Biochemist: How can a nanobody grip a surface where acidic and basic side chains crowd beside small nonpolar patches? That is the problem posed by this site on McrB, the mitomycin resistance protein of Streptomyces lavendulae.

The target sequence is: MTSSDGSDLTTLVNVGRSVARYFERIGITEIAQLRDRDPVELYERMSAAFGQRLDPCLLDTVMSAVDQAEGLPARPWWHYTPERKRLLAGEGHDRAGGTAGEGTA

The starting nanobody is: EVQLVESGGGVVQPGGSLRLSCAASGFTYSVRLSAWYRQAAGIERELIASISRSDGAIYVDSVKGRFTISRDNSENTMYLQMNSLRAEDTGLYYCARVLFLGEFLLYWGQGTLVTVSS

A model of the two together, with the target as the first chain:
């Protein structure tokens, strides 16, 4: 276990081990690295790292993570779904918008 | 038709430096993300550095502080400056670009070989 001093990404609400691995694949291992980042561009980097478009609901969790790193209140990830749909529709990313956001995937 | 062509690879001693170039042509849309990947023998290709217009560069820990990604917007060329090279940096280096045109589109070059040997 490599956590230290609350810099571990998994201390963020909505960020479990699987979400942390997406961040790690693009070179983000510490909370401070999330500051001033554009969550859509982080999601795009994650998709590039895996060679395929990732589940758009991942962007909800990335938006939450960036907000928390900037000192904003922790919110459930589904709070971000309406804004994520707007962001991806504006960039031509959204093919079928988020359905039932239980996080079962 | 889109093309990405890497160049600048070669053989170098540990501690040495190389500068890789990636020439892009045929891209008619704004590119959201440009990146460098490397593939060592027997290992999956891995992203090592990425750059966007608004969010700047991000590097994986194994290259951070030693490699620098940059671009020359007027010539559609991206670079990877590699300093303090180590044997484990040996591999095939690919440049890539990501577009979103209603779907995810990832384009790769052919790769340029970097060999770090004593």
């Amino acid at each position: 276990m490599t956590s230290s001093d609350g810099s571990d990404l998994t201390t963020l609400v909505n960020v479990g081990r699987s979400v942390a691995r997406y961040f790690e694949r693009i070179g983000i291992t510490e909370i401070a690295q999330l500051r001033d980042r554009d969550p859509v561009e982080l999601y795009e980097r994650m998709s590039a790292a895996f060679g395929q478009r990732l589940d758009p609901c991942l962007l909800d969790t990335v938006m939450s993570a960036v907000d928390q790193a900037e000192g904003l209140p922790a919110r459930p990830w589904w709070h971000y779904t309406p804004e994520r749909k707007r962001l991806l529709a504006g960039e031509g990313h959204d093919r079928a918008g988020g359905t039932a956001g239980e996080g079962t995937a | 038709e889109v093309q990405l062509v890497e160049s600048g690879g070669g053989v170098v001693q540990p501690g040495g430096s190389l500068r890789l170039s990636c020439a892009a042509s045929g891209f008619t849309y704004s590119v959201r993300l440009s990146a460098w990947y490397r593939q060592a023998a027997g290992i999956e290709r891995e992203l090592i550095a990425s750059i966007s217009r608004s969010d700047g560069a991000i590097y994986v820990d194994s290259v951070k502080g030693r490699f620098t990604i940059s671009r020359d917007n007027s010539e559609n060329t991206m670079y990877l400056q590699m300093n303090s090279l180590r044997a484990e940096d040996t591999g095939l280096y690919y440049c890539a670009r990501v577009l979103f045109l209603g779907e995810f589109l990832l384009y790769w070059g052919q790769g340029t070989l970097v060999t770090v040997s004593s």

Structural biologist: Every structure and outcome here is computed rather than measured. Numbering runs sequentially along each chain, without an antibody scheme. Mutations are always in the binder, and each variant is built on the running best and compared with it.

Biochemist: In CDR2, Asp55 forms salt bridges with target Arg37 and Arg45. Will D55E let the binder engage more strongly?

Structural biologist: No, less strongly, the predictions say. Glu55 keeps the bridge to target Arg37, loses the one to Arg45 and brings like charge near Asp38. The extra methylene probably misplaces the carboxylate.

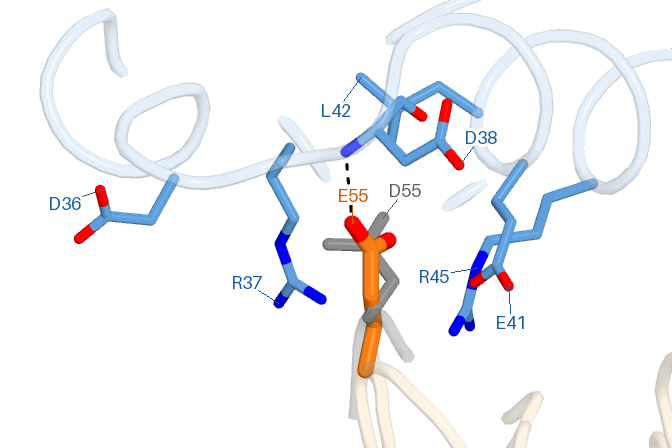
D55E, with the old side chain gray, the new one orange, and target residues including Arg37, Asp38 and Arg45 blue. Only one of the repeated predictions is pictured each time, with dashes for its possible hydrogen bonds; the description keeps to bonds found in a majority of the models.

Biochemist: Ser50 hydrogen-bonds to target Arg45, Tyr59 grazes target Ile26, and CDR3's Phe100 and Phe104 cover the target helix around Glu44 and Ala48. True or false: S50Y/Y59T/F100S/F104Q would outperform the running best.

Structural biologist: False, it is predicted to underperform badly, with no reliable pose. Lost aromatic packing may contribute, but no mutation is isolated.

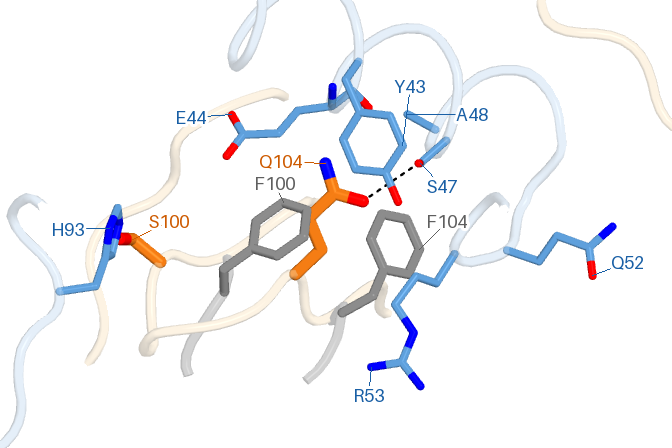
F104Q and F100S with target Glu44, Ala48 and Arg53.

Biochemist: Arg32 pairs with target Glu44 and Glu91, while binder Leu33, Asp55 and Ile58 all contact target Arg45. Is R32S/L33Y/D55M/I58Q a stronger binder?

Structural biologist: No, it is modelled as far weaker, and its placement is uncertain. Removing charge pairs from both CDR1 and CDR2 is a plausible cause.

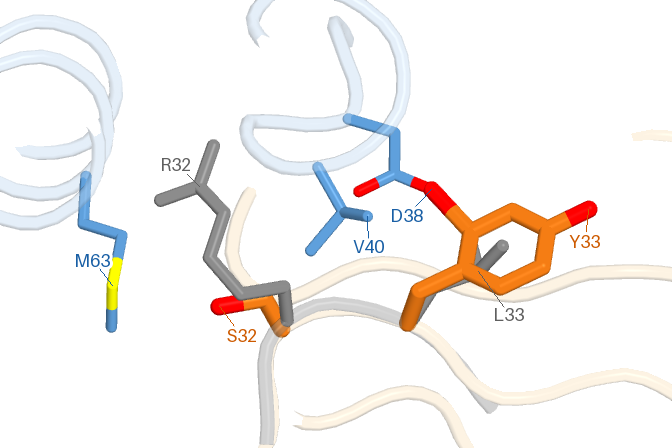
R32S and L33Y, old binder overlaid on the new pose, with target Asp38 and Val40.

Biochemist: Ser52 and Asp55 hydrogen-bond to target Glu41, Gly56's backbone to target Arg45, and Phe104 rests against target Ser47. Will S52W/D55N/G56W/F104N tighten the grip?

Structural biologist: No, predicted binding falls sharply. No dependable pose emerges, though the tryptophans may overcrowd the CDR2 turn.

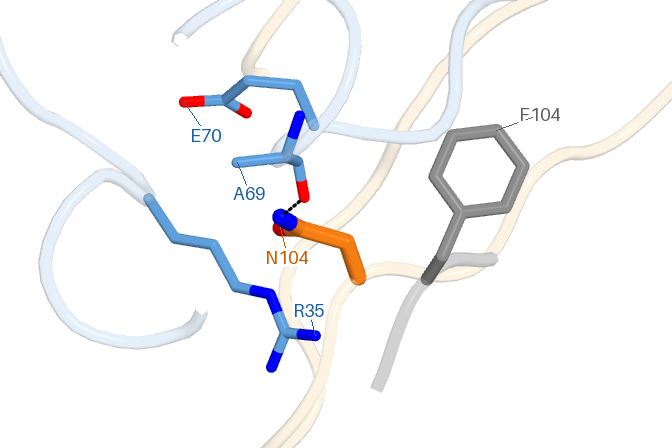
F104N, old binder overlaid on the new pose, with target Arg35 and Glu70.

Biochemist: True or false: R32Y alone, replacing the partner of target Glu44 and Glu91, would beat the running best.

Structural biologist: False, it is expected to underperform. Tyr32 lies against target Glu41 and Glu44 without salt bridges, suggesting that packing cannot replace positive charge here.

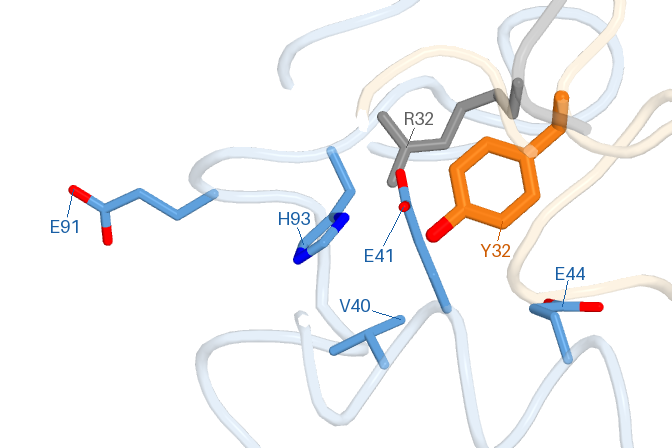
R32Y with target Glu41, Glu44 and Glu91.

Biochemist: R32Y/S52E/F100H/F104Q changes residues touching target Glu41, Glu44 and Ser47. Is it a stronger binder?

Structural biologist: No, far weaker by prediction, without a trustworthy pose. Glu52 might repel target Glu41, compounding the cost of R32Y.

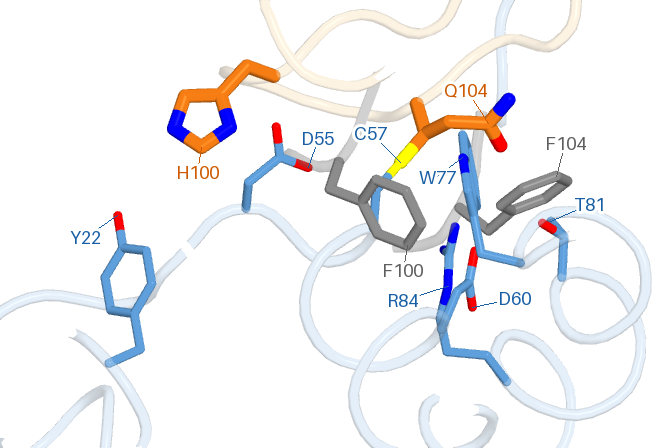
F104Q and F100H, old binder overlaid on the new pose, with target Tyr22 and Trp77.

Biochemist: Will R32K, at the position bridging to target Glu44 and Glu91, strengthen engagement?

Structural biologist: No, predicted strength is about the same, so Arg32 stays. Lys32 bridges only to target Glu44, which suggests that this is the more important pairing.

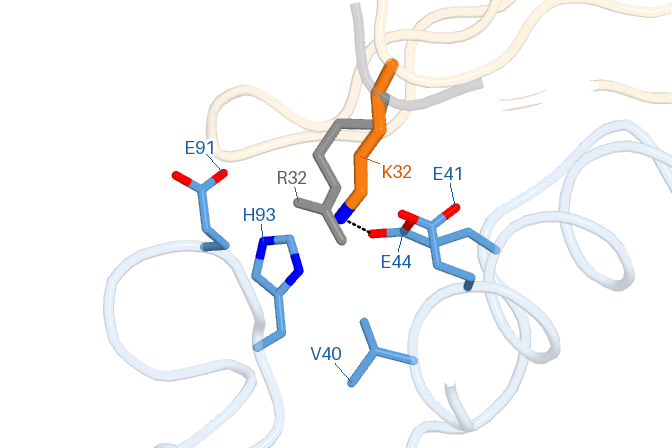
R32K with target Glu44 and Glu91.

Biochemist: Arg32 and Phe100 touch target Glu44, Ser52 bonds to target Glu41, and Gly102 shares a backbone hydrogen bond with target Gly92. True or false: R32H/S52K/F100L/G102H would outperform the running best.

Structural biologist: False, it falls far behind in the predictions. Histidine, being mostly neutral, may replace arginine poorly, but the pose is too uncertain to tell.

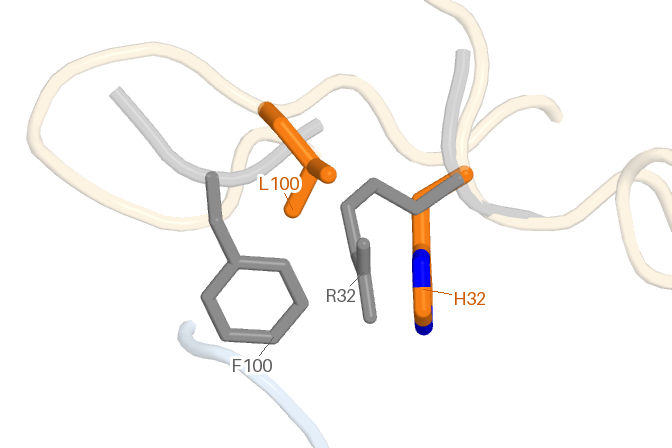
R32H and F100L, old binder overlaid on the new pose, with no target residue close enough to draw.

Biochemist: Leu33 and Asp55 contact target Arg45, Ser52 contacts target Glu41, and Leu106 brushes target Ala48. Is L33E/S52D/D55K/L106V stronger?

Structural biologist: No, computed binding is far weaker, with no settled pose. Asp52 could repel target Glu41, and Lys55 the target's arginines.

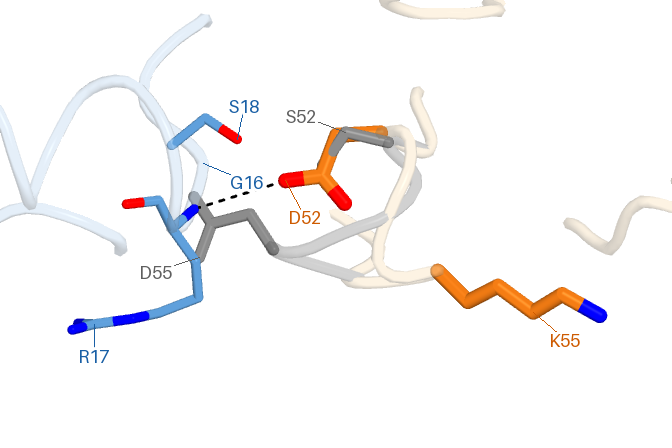
D55K and S52D, old binder overlaid on the new pose, with target Arg17 and Ser18.

Biochemist: Ala57 and Gly102 hydrogen-bond through their backbones to target Arg37 and Gly92, respectively. Will A57I/G102R engage more strongly?

Structural biologist: Yes, more strongly as modelled, and it becomes the running best. Ile57 keeps its backbone bond, Arg102 loses its own, and binder Asp55 sheds some contacts. These changes do not explain the gain.

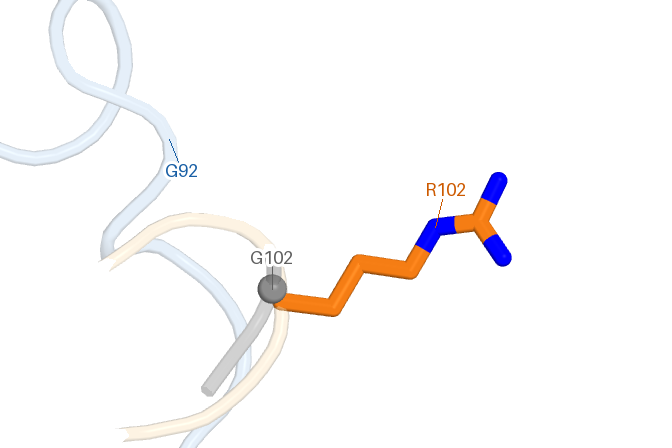
G102R with target Gly92.

Biochemist: Arg32 and Phe100 lean on target Glu44, while binder Arg102 and Glu103 skim target Arg53. True or false: R32H/F100N/R102E/E103Q would do better.

Structural biologist: False, it is predicted to do far worse and cannot be placed reliably. Disrupting both partners of target Glu44 may be responsible.

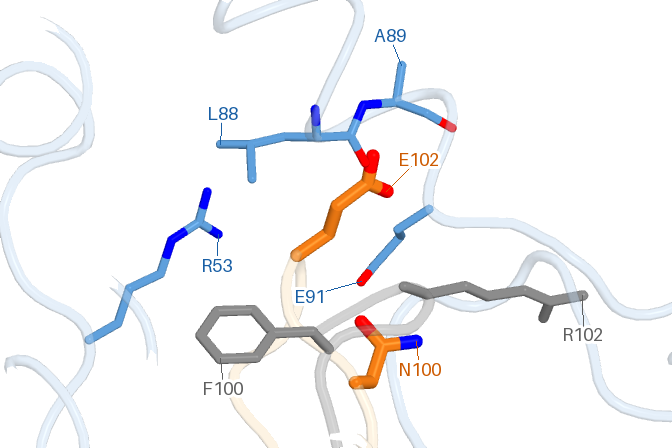
R102E and F100N, old binder overlaid on the new pose, with target Arg53 and Glu91.

Biochemist: Ile58 nestles among target Gly27, Ile28, Arg37 and Arg45, whereas binder Arg53, Tyr59 and Leu106 make only glancing contacts. Is R53H/I58W/Y59H/L106K a stronger binder?

Structural biologist: No, it is expected to be far weaker. Its pose is unresolved, but tryptophan may be too large for Ile58's niche.

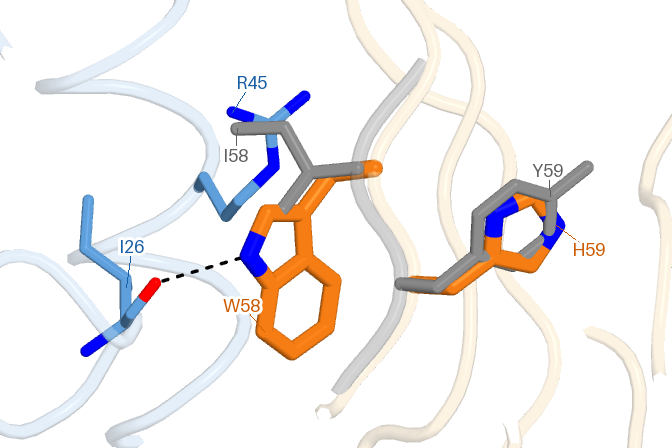
I58W and Y59H, old binder overlaid on the new pose, with target Ile26 and Arg45.

Biochemist: Ser52 bonds to target Glu41, and binder Arg53, Arg102 and Tyr107 hardly reach the target. Will S52Y/R53Y/R102D/Y107R improve engagement?

Structural biologist: No, modelled binding drops steeply, leaving no credible pose. Every variant replacing Ser52 shares this fate, hinting that its small hydroxyl matters, though other mutations always accompany it.

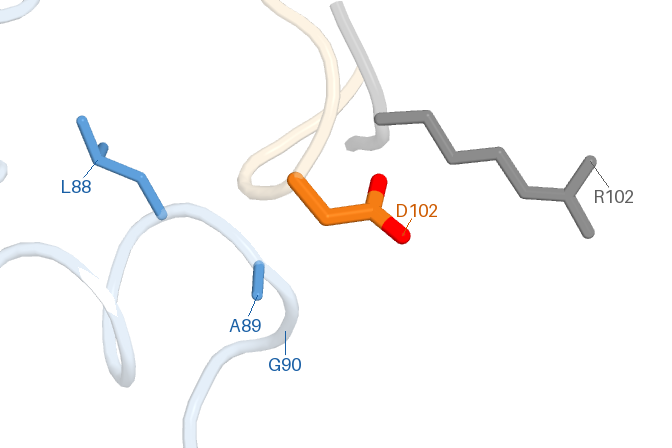
R102D, old binder overlaid on the new pose, with target Leu88, Ala89 and Gly90.

Biochemist: Arg102 only grazes target Arg53, Gly92 and Arg95. True or false: reverting it with R102G would outperform the running best.

Structural biologist: False, the two are predicted to tie, so Arg102 stays. Gly102 regains the backbone bond to target Gly92. The tie suggests that A57I supplies the earlier gain.

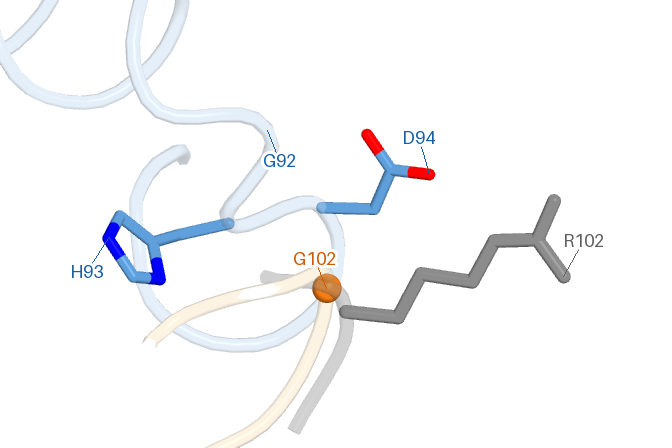
R102G with target Gly92, His93 and Asp94.

Biochemist: Leu106 lightly touches target Ala48, Gly51, Gly101 and Gly103. Is L106I a stronger binder?

Structural biologist: Yes, stronger by prediction, and it is carried forward. Ile106 still only brushes target Ala48 and Gly51, while binder Leu47 gains packing against target Ile26. The branched side chain may subtly reseat the binder.

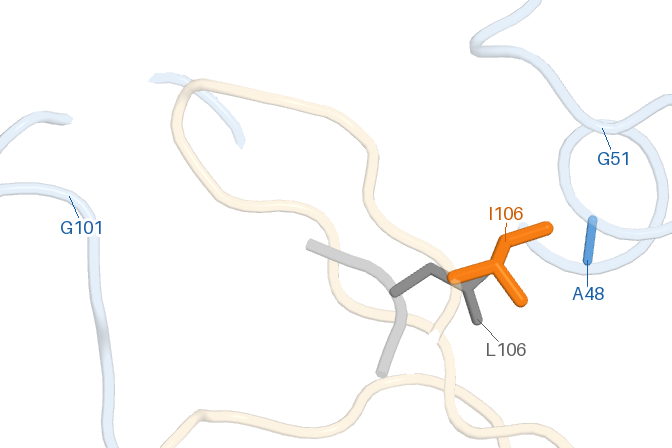
L106I with target Ala48, Gly51 and Gly101.

Biochemist: Tyr29 has no steady contact, Gly56's backbone bonds to target Arg45, and Phe100 and Phe104 press on target Ser47 and Arg53. Will Y29H/G56E/F100Y/F104Q engage more strongly?

Structural biologist: No, far less strongly as computed, with a doubtful pose. Losing Phe104's broad nonpolar face is one possible reason.

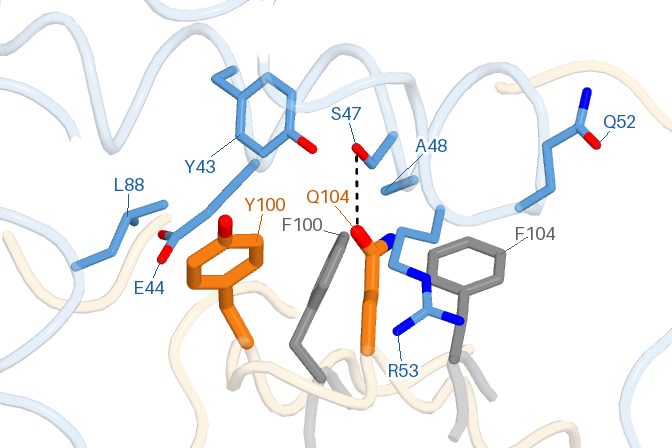
F104Q and F100Y with target Glu44, Ser47 and Arg53.

Biochemist: Val98 sits against target Ala48, and Leu101's backbone bonds to target Arg53. True or false: V98I/L101S would beat the running best.

Structural biologist: False, the prediction is a tie, so the running best stands. Both contacts persist, and target Asp94 gains a backbone bond with binder Ser101 and a salt bridge with binder Arg102. These additions apparently bring little net benefit.

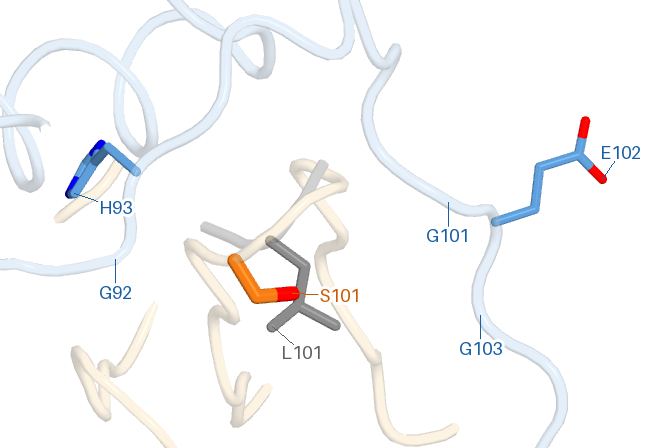
L101S with target Gly92 and His93.

Biochemist: G56S/V98I/L99I/L101S repeats that pair and also changes Gly56, backbone-bonded to target Arg45, and Leu99, which lacks steady contact. Is it stronger?

Structural biologist: Yes, slightly stronger in the predictions, and all four mutations are kept. Ser56 retains the backbone bond and adds a hydrogen bond to target Arg37, while Ile99 makes no steady contact. The new bond may help, but no variant separates G56S from L99I.

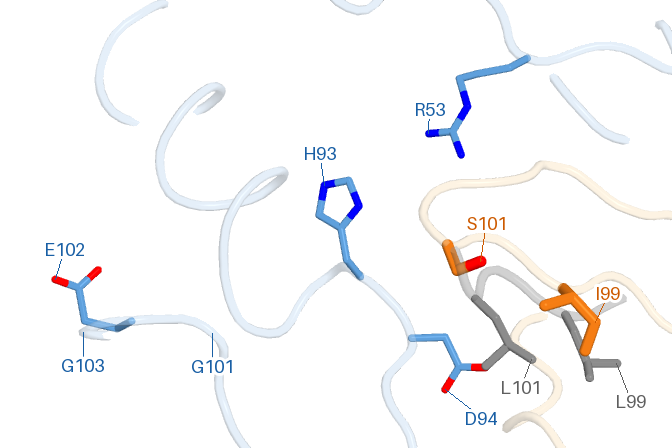
L101S and L99I with target Arg53, His93 and Asp94.

Biochemist: Which design is best overall?

Structural biologist: The one carrying G56S/A57I/V98I/L99I/L101S/G102R/L106I. It has a confidently modelled interface and is predicted to bind far better than the start.

Its sequence is: EVQLVESGGGVVQPGGSLRLSCAASGFTYSVRLSAWYRQAAGIERELIASISRSDSIIYVDSVKGRFTISRDNSENTMYLQMNSLRAEDTGLYYCARIIFSREFLIYWGQGTLVTVSS

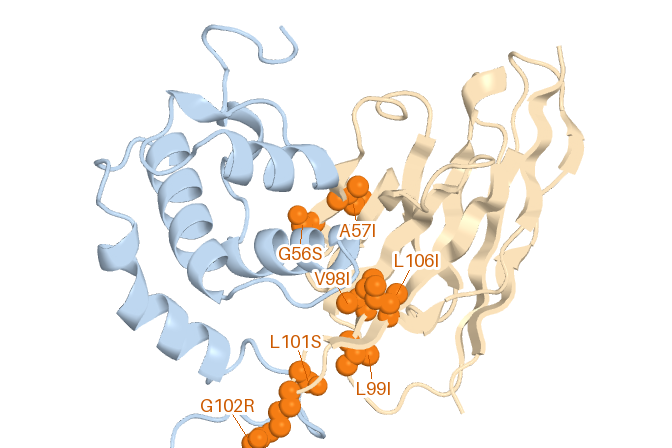
The final complex, target pale blue and binder pale orange, with side chains that differ from the start as orange spheres.

Biochemist: So what does this target want from a binder?

Structural biologist: The predictions favor a positive charge at binder position 32, facing target Glu44. In CDR2 they favor small hydrogen-bonding side chains, with serines at 50, 52, 54 and 56 meeting target Arg37, Glu41 and Arg45. Aspartate is preferred to glutamate at binder position 55, at least in the starting design.

Nonpolar contacts surround this polar center: binder Leu47 and Ile58 lie around target Ile26 and Ile28, while binder Leu33, Ile98, Phe100 and Phe104 cover the target helix from Glu44 onward. Isoleucines at binder positions 57 and 106 are also favored, despite little side-chain contact.

The predictions argue against neutralizing position 32, and against combinations that put bulk or new charges into CDR2 or replace the CDR3 phenylalanines, although those combinations leave each mutation's own cost unknown.